# A nanobody interface on an Rrf2-like transcription regulator

An isoleucine on a helix of the target, an Rrf2-like transcription regulator, lay where CDR1 and CDR3 of the starting nanobody met. All structures and binding outcomes described here were computed, with no affinity measurements behind them.

Target sequence: MVRTLKDAIILSEIKETPKTSEQIAESMRISKPHVTKSLSAMKKSGLVRGRGTYIITSKGRTHFDNTLRKIDGRP

Starting nanobody: QVQLAESGGGLVQPGGSLRLSCSASGGTFSIILMGWYRQAPGKQRELVASIIGRSSSNTNYADSVKGRFTISRDNVEKRVYLEMNNLKPEDTAVYYCNAFAAGHLYWGQGTQVTVSS

The predicted pose of the binder on its target:
């Protein structure tokens, strides 16, 4: 849930423009190792592509949209 | 840690307008995402709009509100706004603000919006 939202925010960082893991980590103010781990997992799942600089895929855009629509948190 | 306070809800006639506001307080960190969700009686909570990052250009809207609602953010004051125009009875719901900051998702208590003749 919270981890899934972090992934969606990482995807949003590259939704319009490719970025490095360092650029994403700086923008989100979280650790680069966390971003790198998330990007590696998302690349394995086909949500992003690239090396050094990451680009969102169409599957990634769909995942981002679904995550925002189905957020599970207490109101 | 982070507290969210919604305001601006109320009763309005169809075709009317409302502006919701949500302010975040507490903590000393950047708020990466702020958004609005709504829940009507007997329905699941649904996304209305979200804004990600410090730029107002990274916005997302539910299809049912596109062209009628606008989300905006005041980065200095840690506030988010939802401008709602051309309101319809189907927009009747409790509207919740949320924010993602420092690895945690926070929710407000909600504000009632009722659109009725």
């Amino acid at each position: 849930m919270v981890r899934t939202l972090k992934d969606a925010i990482i995807l949003s960082e590259i939704k319009e423009t490719p970025k490095t893991s360092e650029q994403i980590a700086e923008s989100m103010r979280i650790s680069k190792p966390h971003v790198t781990k998330s990007l590696s997992a998302m690349k394995k799942s086909g949500l992003v592509r690239g090396r050094g600089t990451y680009i969102i895929t169409s599957k990634g855009r769909t995942h981002f949209d679904n995550t925002l629509r189905k957020i599970d948190g207490r109101p | 840690q982070v507290q969210l306070a919604e305001s601006g809800g109320g009763l309005v006639q169809p075709g009317g307008s409302l502006r919701l506001s949500c302010s975040a307080s507490g903590g000393t960190f950047s708020i990466i995402l702020m958004g609005w969700y709504r829940q009507a009686p007997g329905k699941q909570r649904e996304l209305v709009a979200s804004i990600i990052g410090r730029s107002s250009s990274n916005t997302n809207y539910a299809d049912s509100v596109k062209g009628r609602f606008t989300i905006s953010r005041d980065n200095v004051e840690k506030r988010v706004y939802l401008e709602m125009n051309n309101l319809k009875p189907e927009d009747t719901a409790v509207y919740y603000c949320n924010a993602f900051a420092a690895g945690h998702l926070y929710w407000g208590q909600g504000t009632q919006v009722t659109v009725s003749s």

Residues are numbered sequentially along each chain, without an antibody numbering scheme. The isoleucine, target I9, was contacted by binder I32, L33 and F100. CDR2 lay against target S12 and F64, while the framework covered the stretch from target L68 to P75. Each round applied substitutions to the best design so far, the current lead, and was judged against it.

## The CDR loops around target I9 and K6

When L33->M, A102->I and G103->D were applied in round 1, predicted binding went up, and the variant became the current lead. In CDR1, L33 had rested on target I9, whereas methionine only grazed it and target L5, L68 and I71. In CDR3, I102 brushed target K6, and D103 formed a salt bridge with that lysine, which glycine could not do. The charge pair plausibly helped, although no substitution was tested alone.

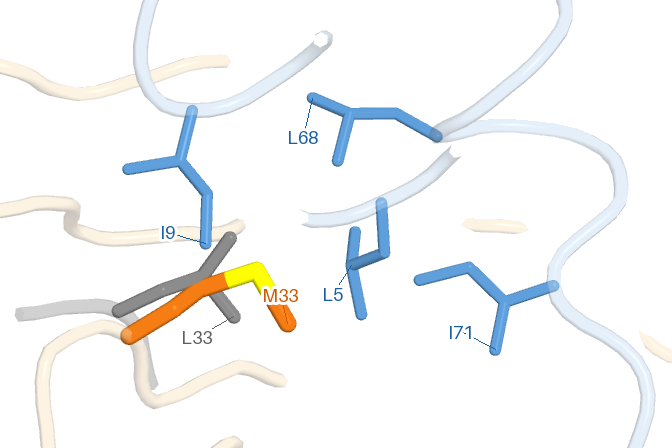
L33->M near target L5, I9, L68 and I71, with the old side chain gray, the new one orange and target residues blue. Throughout, dashed lines are the polar contacts of just the one model drawn; the discussion ignores those that don't recur across predictions.

Round 2 combined I32->Y, S56->G and N58->D, and predicted affinity improved, so all three were carried forward. In CDR1, tyrosine kept the isoleucine's contact with target I9, reached target M28 and hydrogen-bonded to its backbone. In CDR2, D58 retained the asparagine's hydrogen bond to target S12 and added a salt bridge with target K15. Position 56 had no steady contact in either form. The gain came despite loss of the D103 salt bridge.

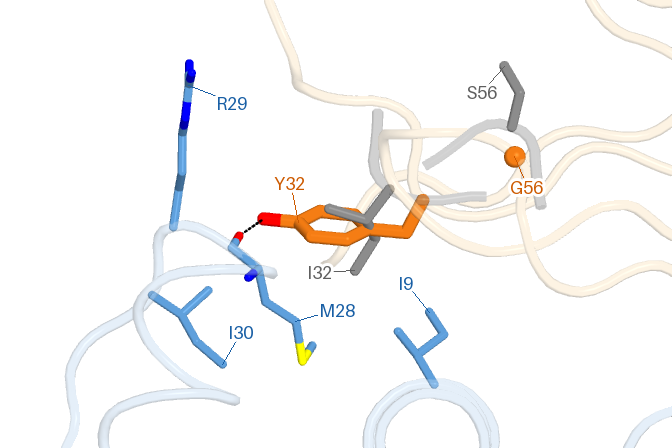
I32->Y and S56->G, with target I9, M28, R29 and I30.

For S50->I, R54->I and D58->T in round 3, all in CDR2, the model expected binding to fall, and the current lead stood. I50 rested more fully on target L68 than serine had. However, I54 lost the arginine's hydrogen bond to the backbone of target S27 and most of its contact with target R29, while T58 gave up the polar bonds to target S12 and K15. Added hydrophobic contact apparently could not repay these losses.

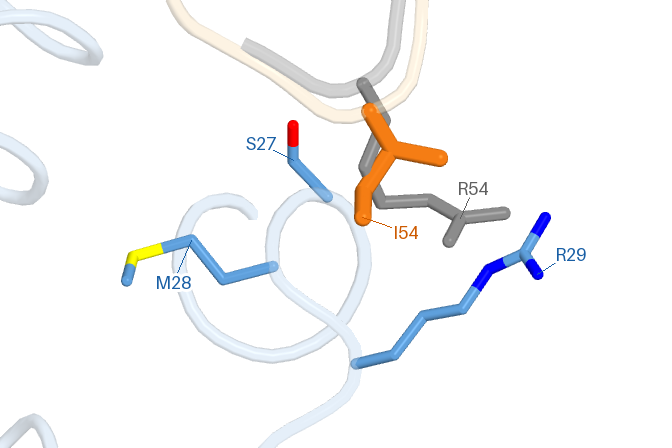
R54->I beside target S27, M28 and R29.

## The rim of the interface

With H104->K applied in round 4, predicted binding stayed about flat, and the substitution was not kept. Neither side chain at this CDR3 position held a steady contact with the target, so the added positive charge had no evident partner.

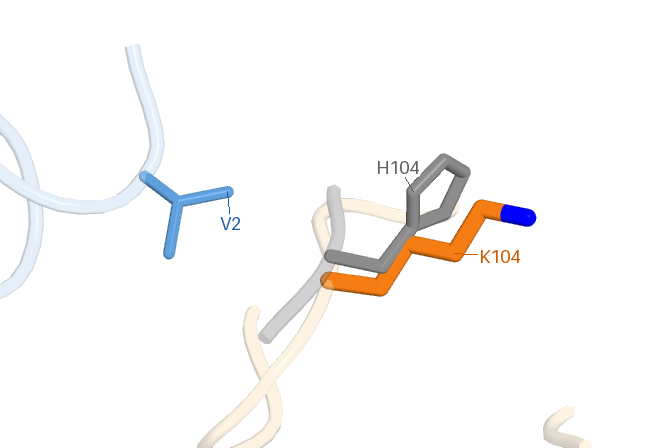
H104->K, with target V2.

After T28->S in round 5, predicted affinity remained near that of the current lead, which was retained. This CDR1 position made no lasting target contact with or without the threonine's methyl group.

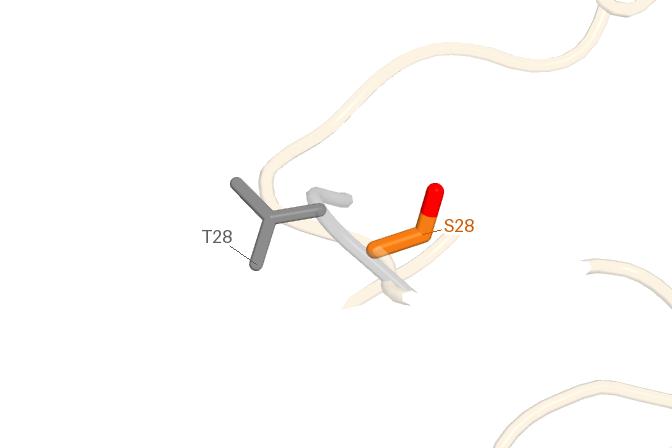
T28->S, with no target residue close enough to be drawn.

## The hydrophobic face and its flanking lysines

For Y32->L, I52->A and R54->S in round 6, the model expected binding to fall steeply, and the variant was dropped. It could not be placed reliably on the target, so its contacts were unknown. In the current lead, Y32 had covered target I9 and M28, I52 in CDR2 had covered target F64 and L68, and R54 had bonded to target S27. Shrinking all three probably removed too much of the contact surface.

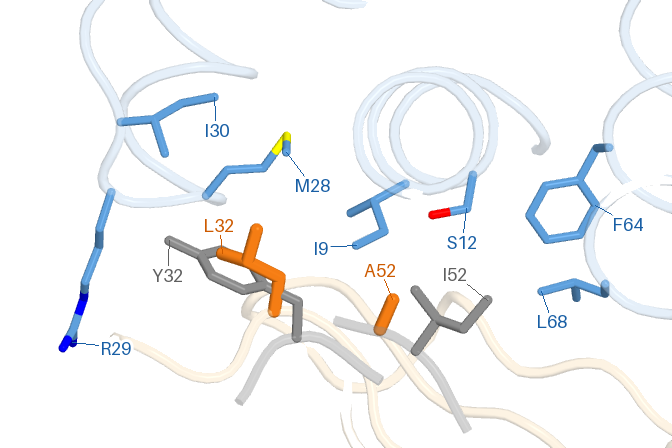
Y32->L and I52->A, with target I9, S12, M28, F64 and L68.

When F100->H was applied alone in round 7, predicted binding dropped sharply, with no dependable binding geometry, and phenylalanine was kept. Its ring had lain in CDR3 against target V2, L5, K6 and I9. Histidine is also aromatic, but smaller and more polar, and presumably suited this largely nonpolar patch poorly.

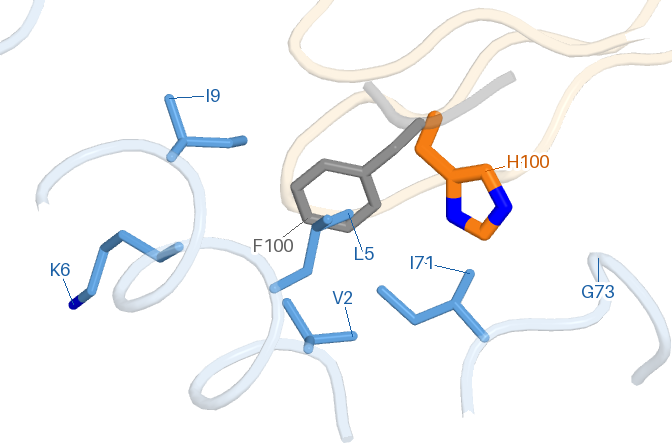
F100->H among target V2, L5, K6 and I9.

Round 8 introduced D58->N, I102->G and D103->G, and predicted affinity diminished greatly, leaving the current lead in place. N58 still hydrogen-bonded to target K15 and to the backbone of target S12, but could form no salt bridge. The glycines lost the contact of I102 with target K6 and the light touch of D103 on target V2. They may also have made CDR3 more flexible and costlier to order.

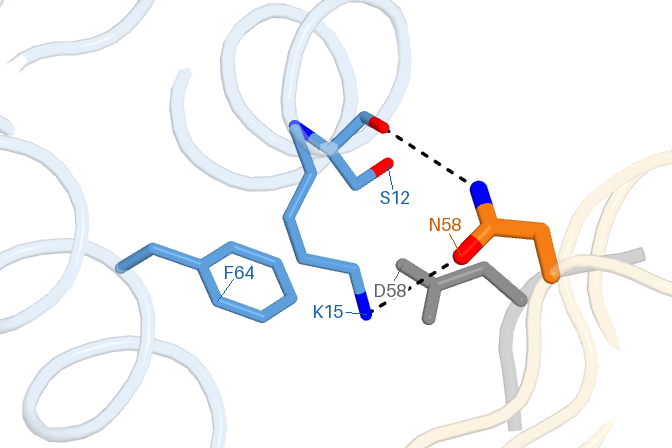
D58->N beside target S12, K15 and F64.

For T28->S and F29->G in CDR1 with A101->I in CDR3, in round 9, the model expected binding to rise, and all three entered the current lead. None of these positions held a steady target contact before or after, so direct contacts did not explain the gain. Nearby, D103 regained its salt bridge with target K6, hinting at a change in loop shape. Since T28->S alone had been neutral, the other two were likelier contributors.

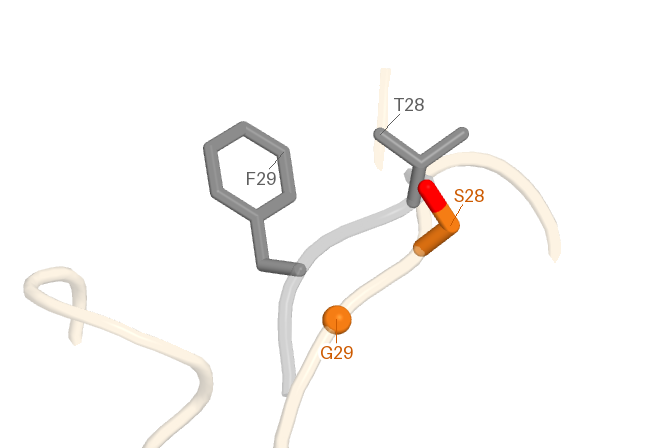
T28->S and F29->G, with no target residue within drawing range.

## CDR2 at target S12, K15 and S27

Once R54->H, D58->E and I102->E were applied in round 10, predicted binding went far down, and the variant was set aside. H54 only skimmed target S27 and R29, losing the arginine's hydrogen bond and its contact with target M28. The longer E58 kept the salt bridge with target K15 but not the bond to target S12, and binder N60 lost its bond to K15. E102 scarcely met target K6, to which I102 had made a backbone hydrogen bond. Placing an acid near a lysine was apparently not enough.

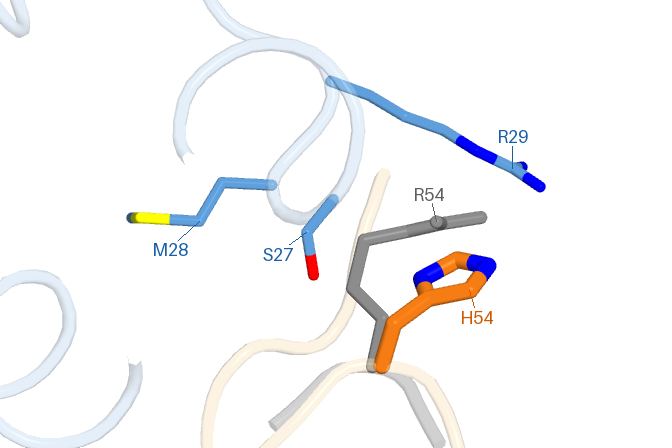
R54->H beside target S27, M28 and R29.

With D58->P alone in round 11, predicted affinity was much diminished, and aspartate was retained. Proline made no steady target contact, forfeiting both the hydrogen bond to target S12 and the salt bridge with target K15. This supported a role for those bonds, although proline could also have strained the CDR2 backbone.

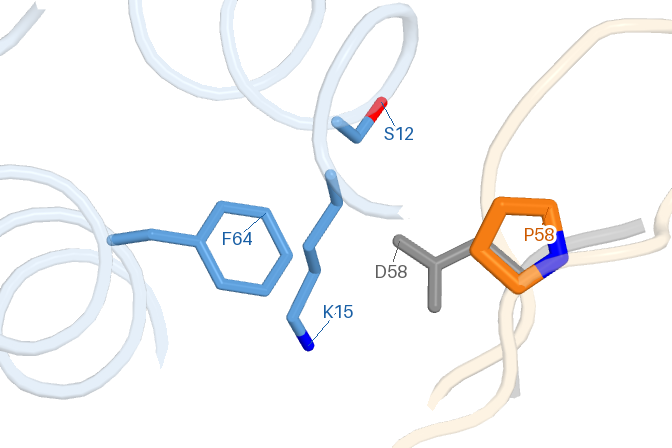
D58->P near target S12, K15 and F64.

## CDR1 and CDR3 between target M28 and I71

For Y32->L, D58->N and I102->G in round 12, the model expected binding to fall, and the current lead stood. Leucine still touched target M28 but, lacking a hydroxyl, lost the hydrogen bond, along with the tyrosine's contacts with target K6 and I9. N58 bonded to target S12 and K15 without the charge pair, and G102 lost hold of target K6. Binder R54 also let go of target S27 and M28.

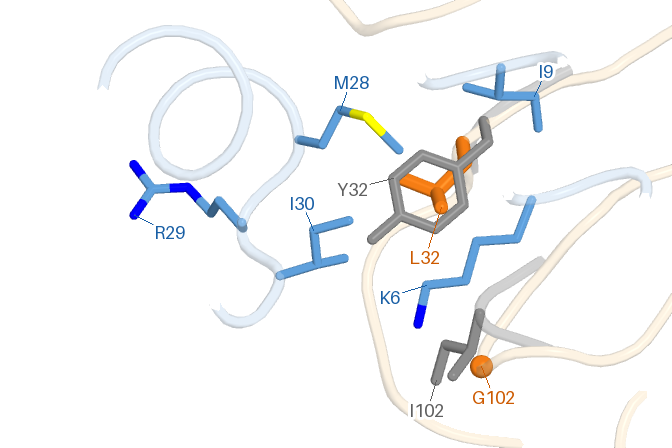
Y32->L and I102->G, with target K6, I9 and M28.

When Y32->L, D103->G and L105->F were applied in round 13, predicted binding went down sharply, and none was kept. No trustworthy arrangement of the complex emerged. The substitutions removed the groups that had bonded to target M28 and K6, and enlarged a CDR3 side chain that had rested on target L5. Their separate effects could not be resolved.

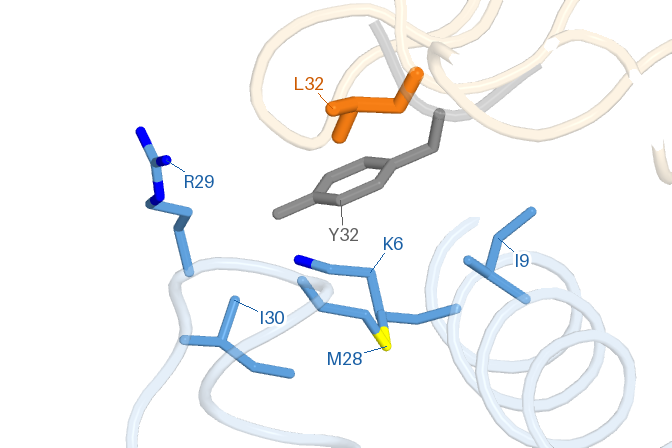
Y32->L laid onto the earlier design's pose, with target K6, I9 and M28.

Round 14 combined Y32->L, M33->L and D103->G, and predicted affinity fell far below that of the current lead, which remained. L32 touched target I9 and M28 but made no hydrogen bond, L33 lost the methionine's contact with target I71, and G103 lost the salt bridge with target K6. As in round 12, binder R54 released target S27 and M28, suggesting that the tyrosine helped to position it.

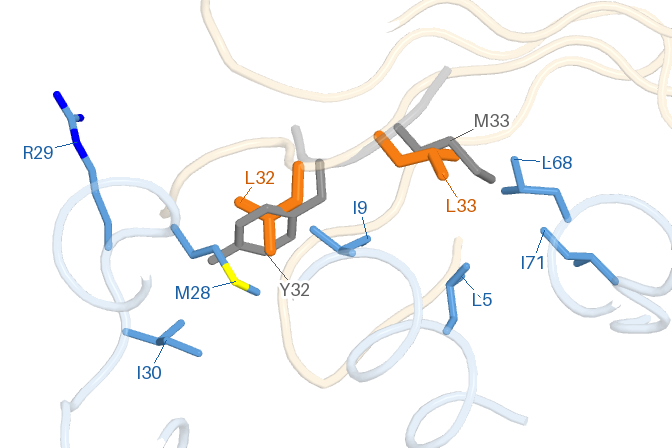
Y32->L and M33->L, with target I9, M28, L68 and I71.

For M33->L, F100->K and L105->W in round 15, the model expected a large fall in binding, and the variant was discarded. The nanobody shifted on the target. K100 left the patch around target L5 and I9 for target I71, which L33 touched along with target L68. W105 lost target L5 and only brushed the target's C-terminal loop. New contacts with target D72 came as backbone bonds to target M28 and L68 were lost. As with histidine, a polar residue at position 100 seemed a poor replacement for phenylalanine.

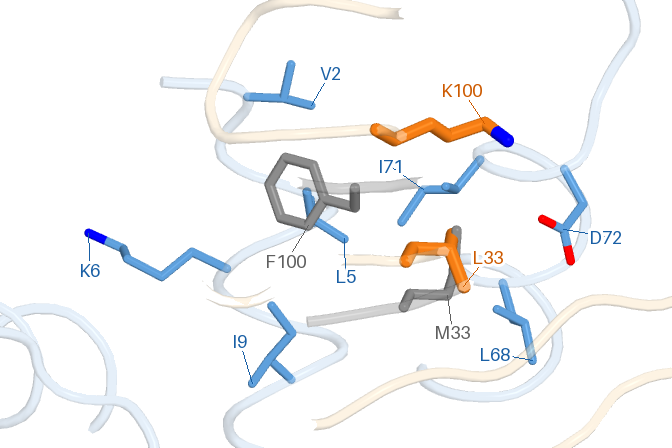
F100->K and M33->L, with target L5, K6, I9, L68, I71 and D72.

## The patch between target S12 and F64

When I52->V was applied alone in round 16, predicted binding went up, and the variant became the current lead. Despite having one carbon fewer, valine kept the isoleucine's contacts with target F64 and L68 and added target I9 and S12. Binder W107 lost contact with target R74 and P75. The smaller branched side chain may have let CDR2 settle closer to the helices.

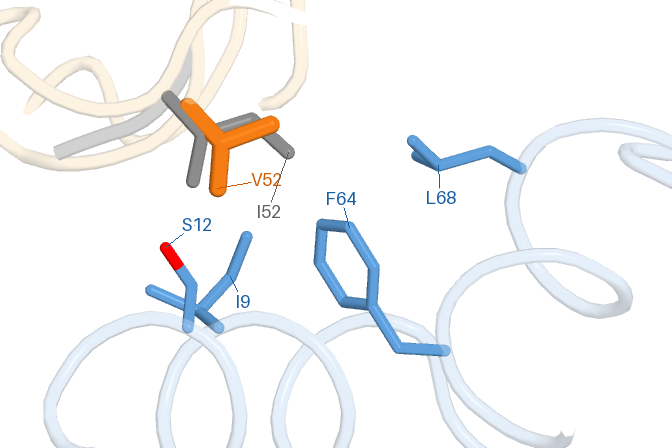
I52->V among target I9, S12, F64 and L68.

## The interface as a whole

The round 16 design was the best overall, with a confidently modelled interface and predicted binding far better than at the start. It carried the substitutions of rounds 1, 2, 9 and 16.

Final nanobody: QVQLAESGGGLVQPGGSLRLSCSASGGSGSIYMMGWYRQAPGKQRELVASIVGRSGSDTNYADSVKGRFTISRDNVEKRVYLEMNNLKPEDTAVYYCNAFIIDHLYWGQGTQVTVSS

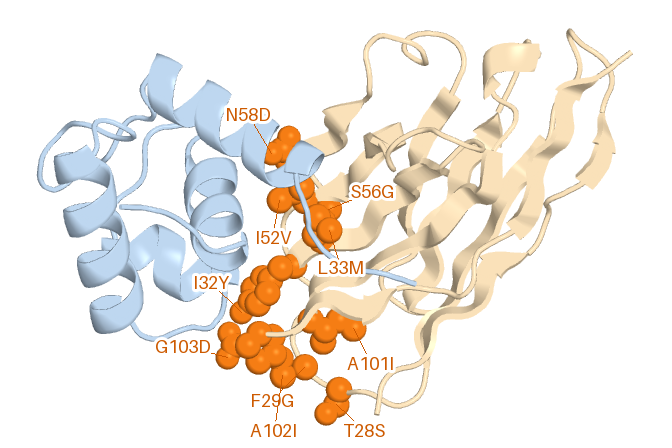
The final complex, with the target pale blue, the binder pale orange and side chains that differ from the start as orange spheres.

The predictions favored nonpolar cover for the target's helical face, with a phenylalanine at binder position 100 over target L5 and I9 and a compact valine at 52 against target F64 and L68. At the edges they favored an aspartate at binder position 58, bonding to target S12 and K15. Less certainly, because they changed only in combinations, they favored Y32 for the backbone of target M28, R54 for that of target S27, M33 against target I71, and I102 and D103 near target K6. Binder Y37, R45, N60 and W107 supplied framework contacts but were never varied.

The changes to avoid were a polar or charged residue at binder position 100 and proline at 58. Combinations that put leucine at 32, replaced R54 or D58, or returned glycine to 103 were also consistently disfavored, whereas the substitutions tried singly at 28 and 104 made little predicted difference.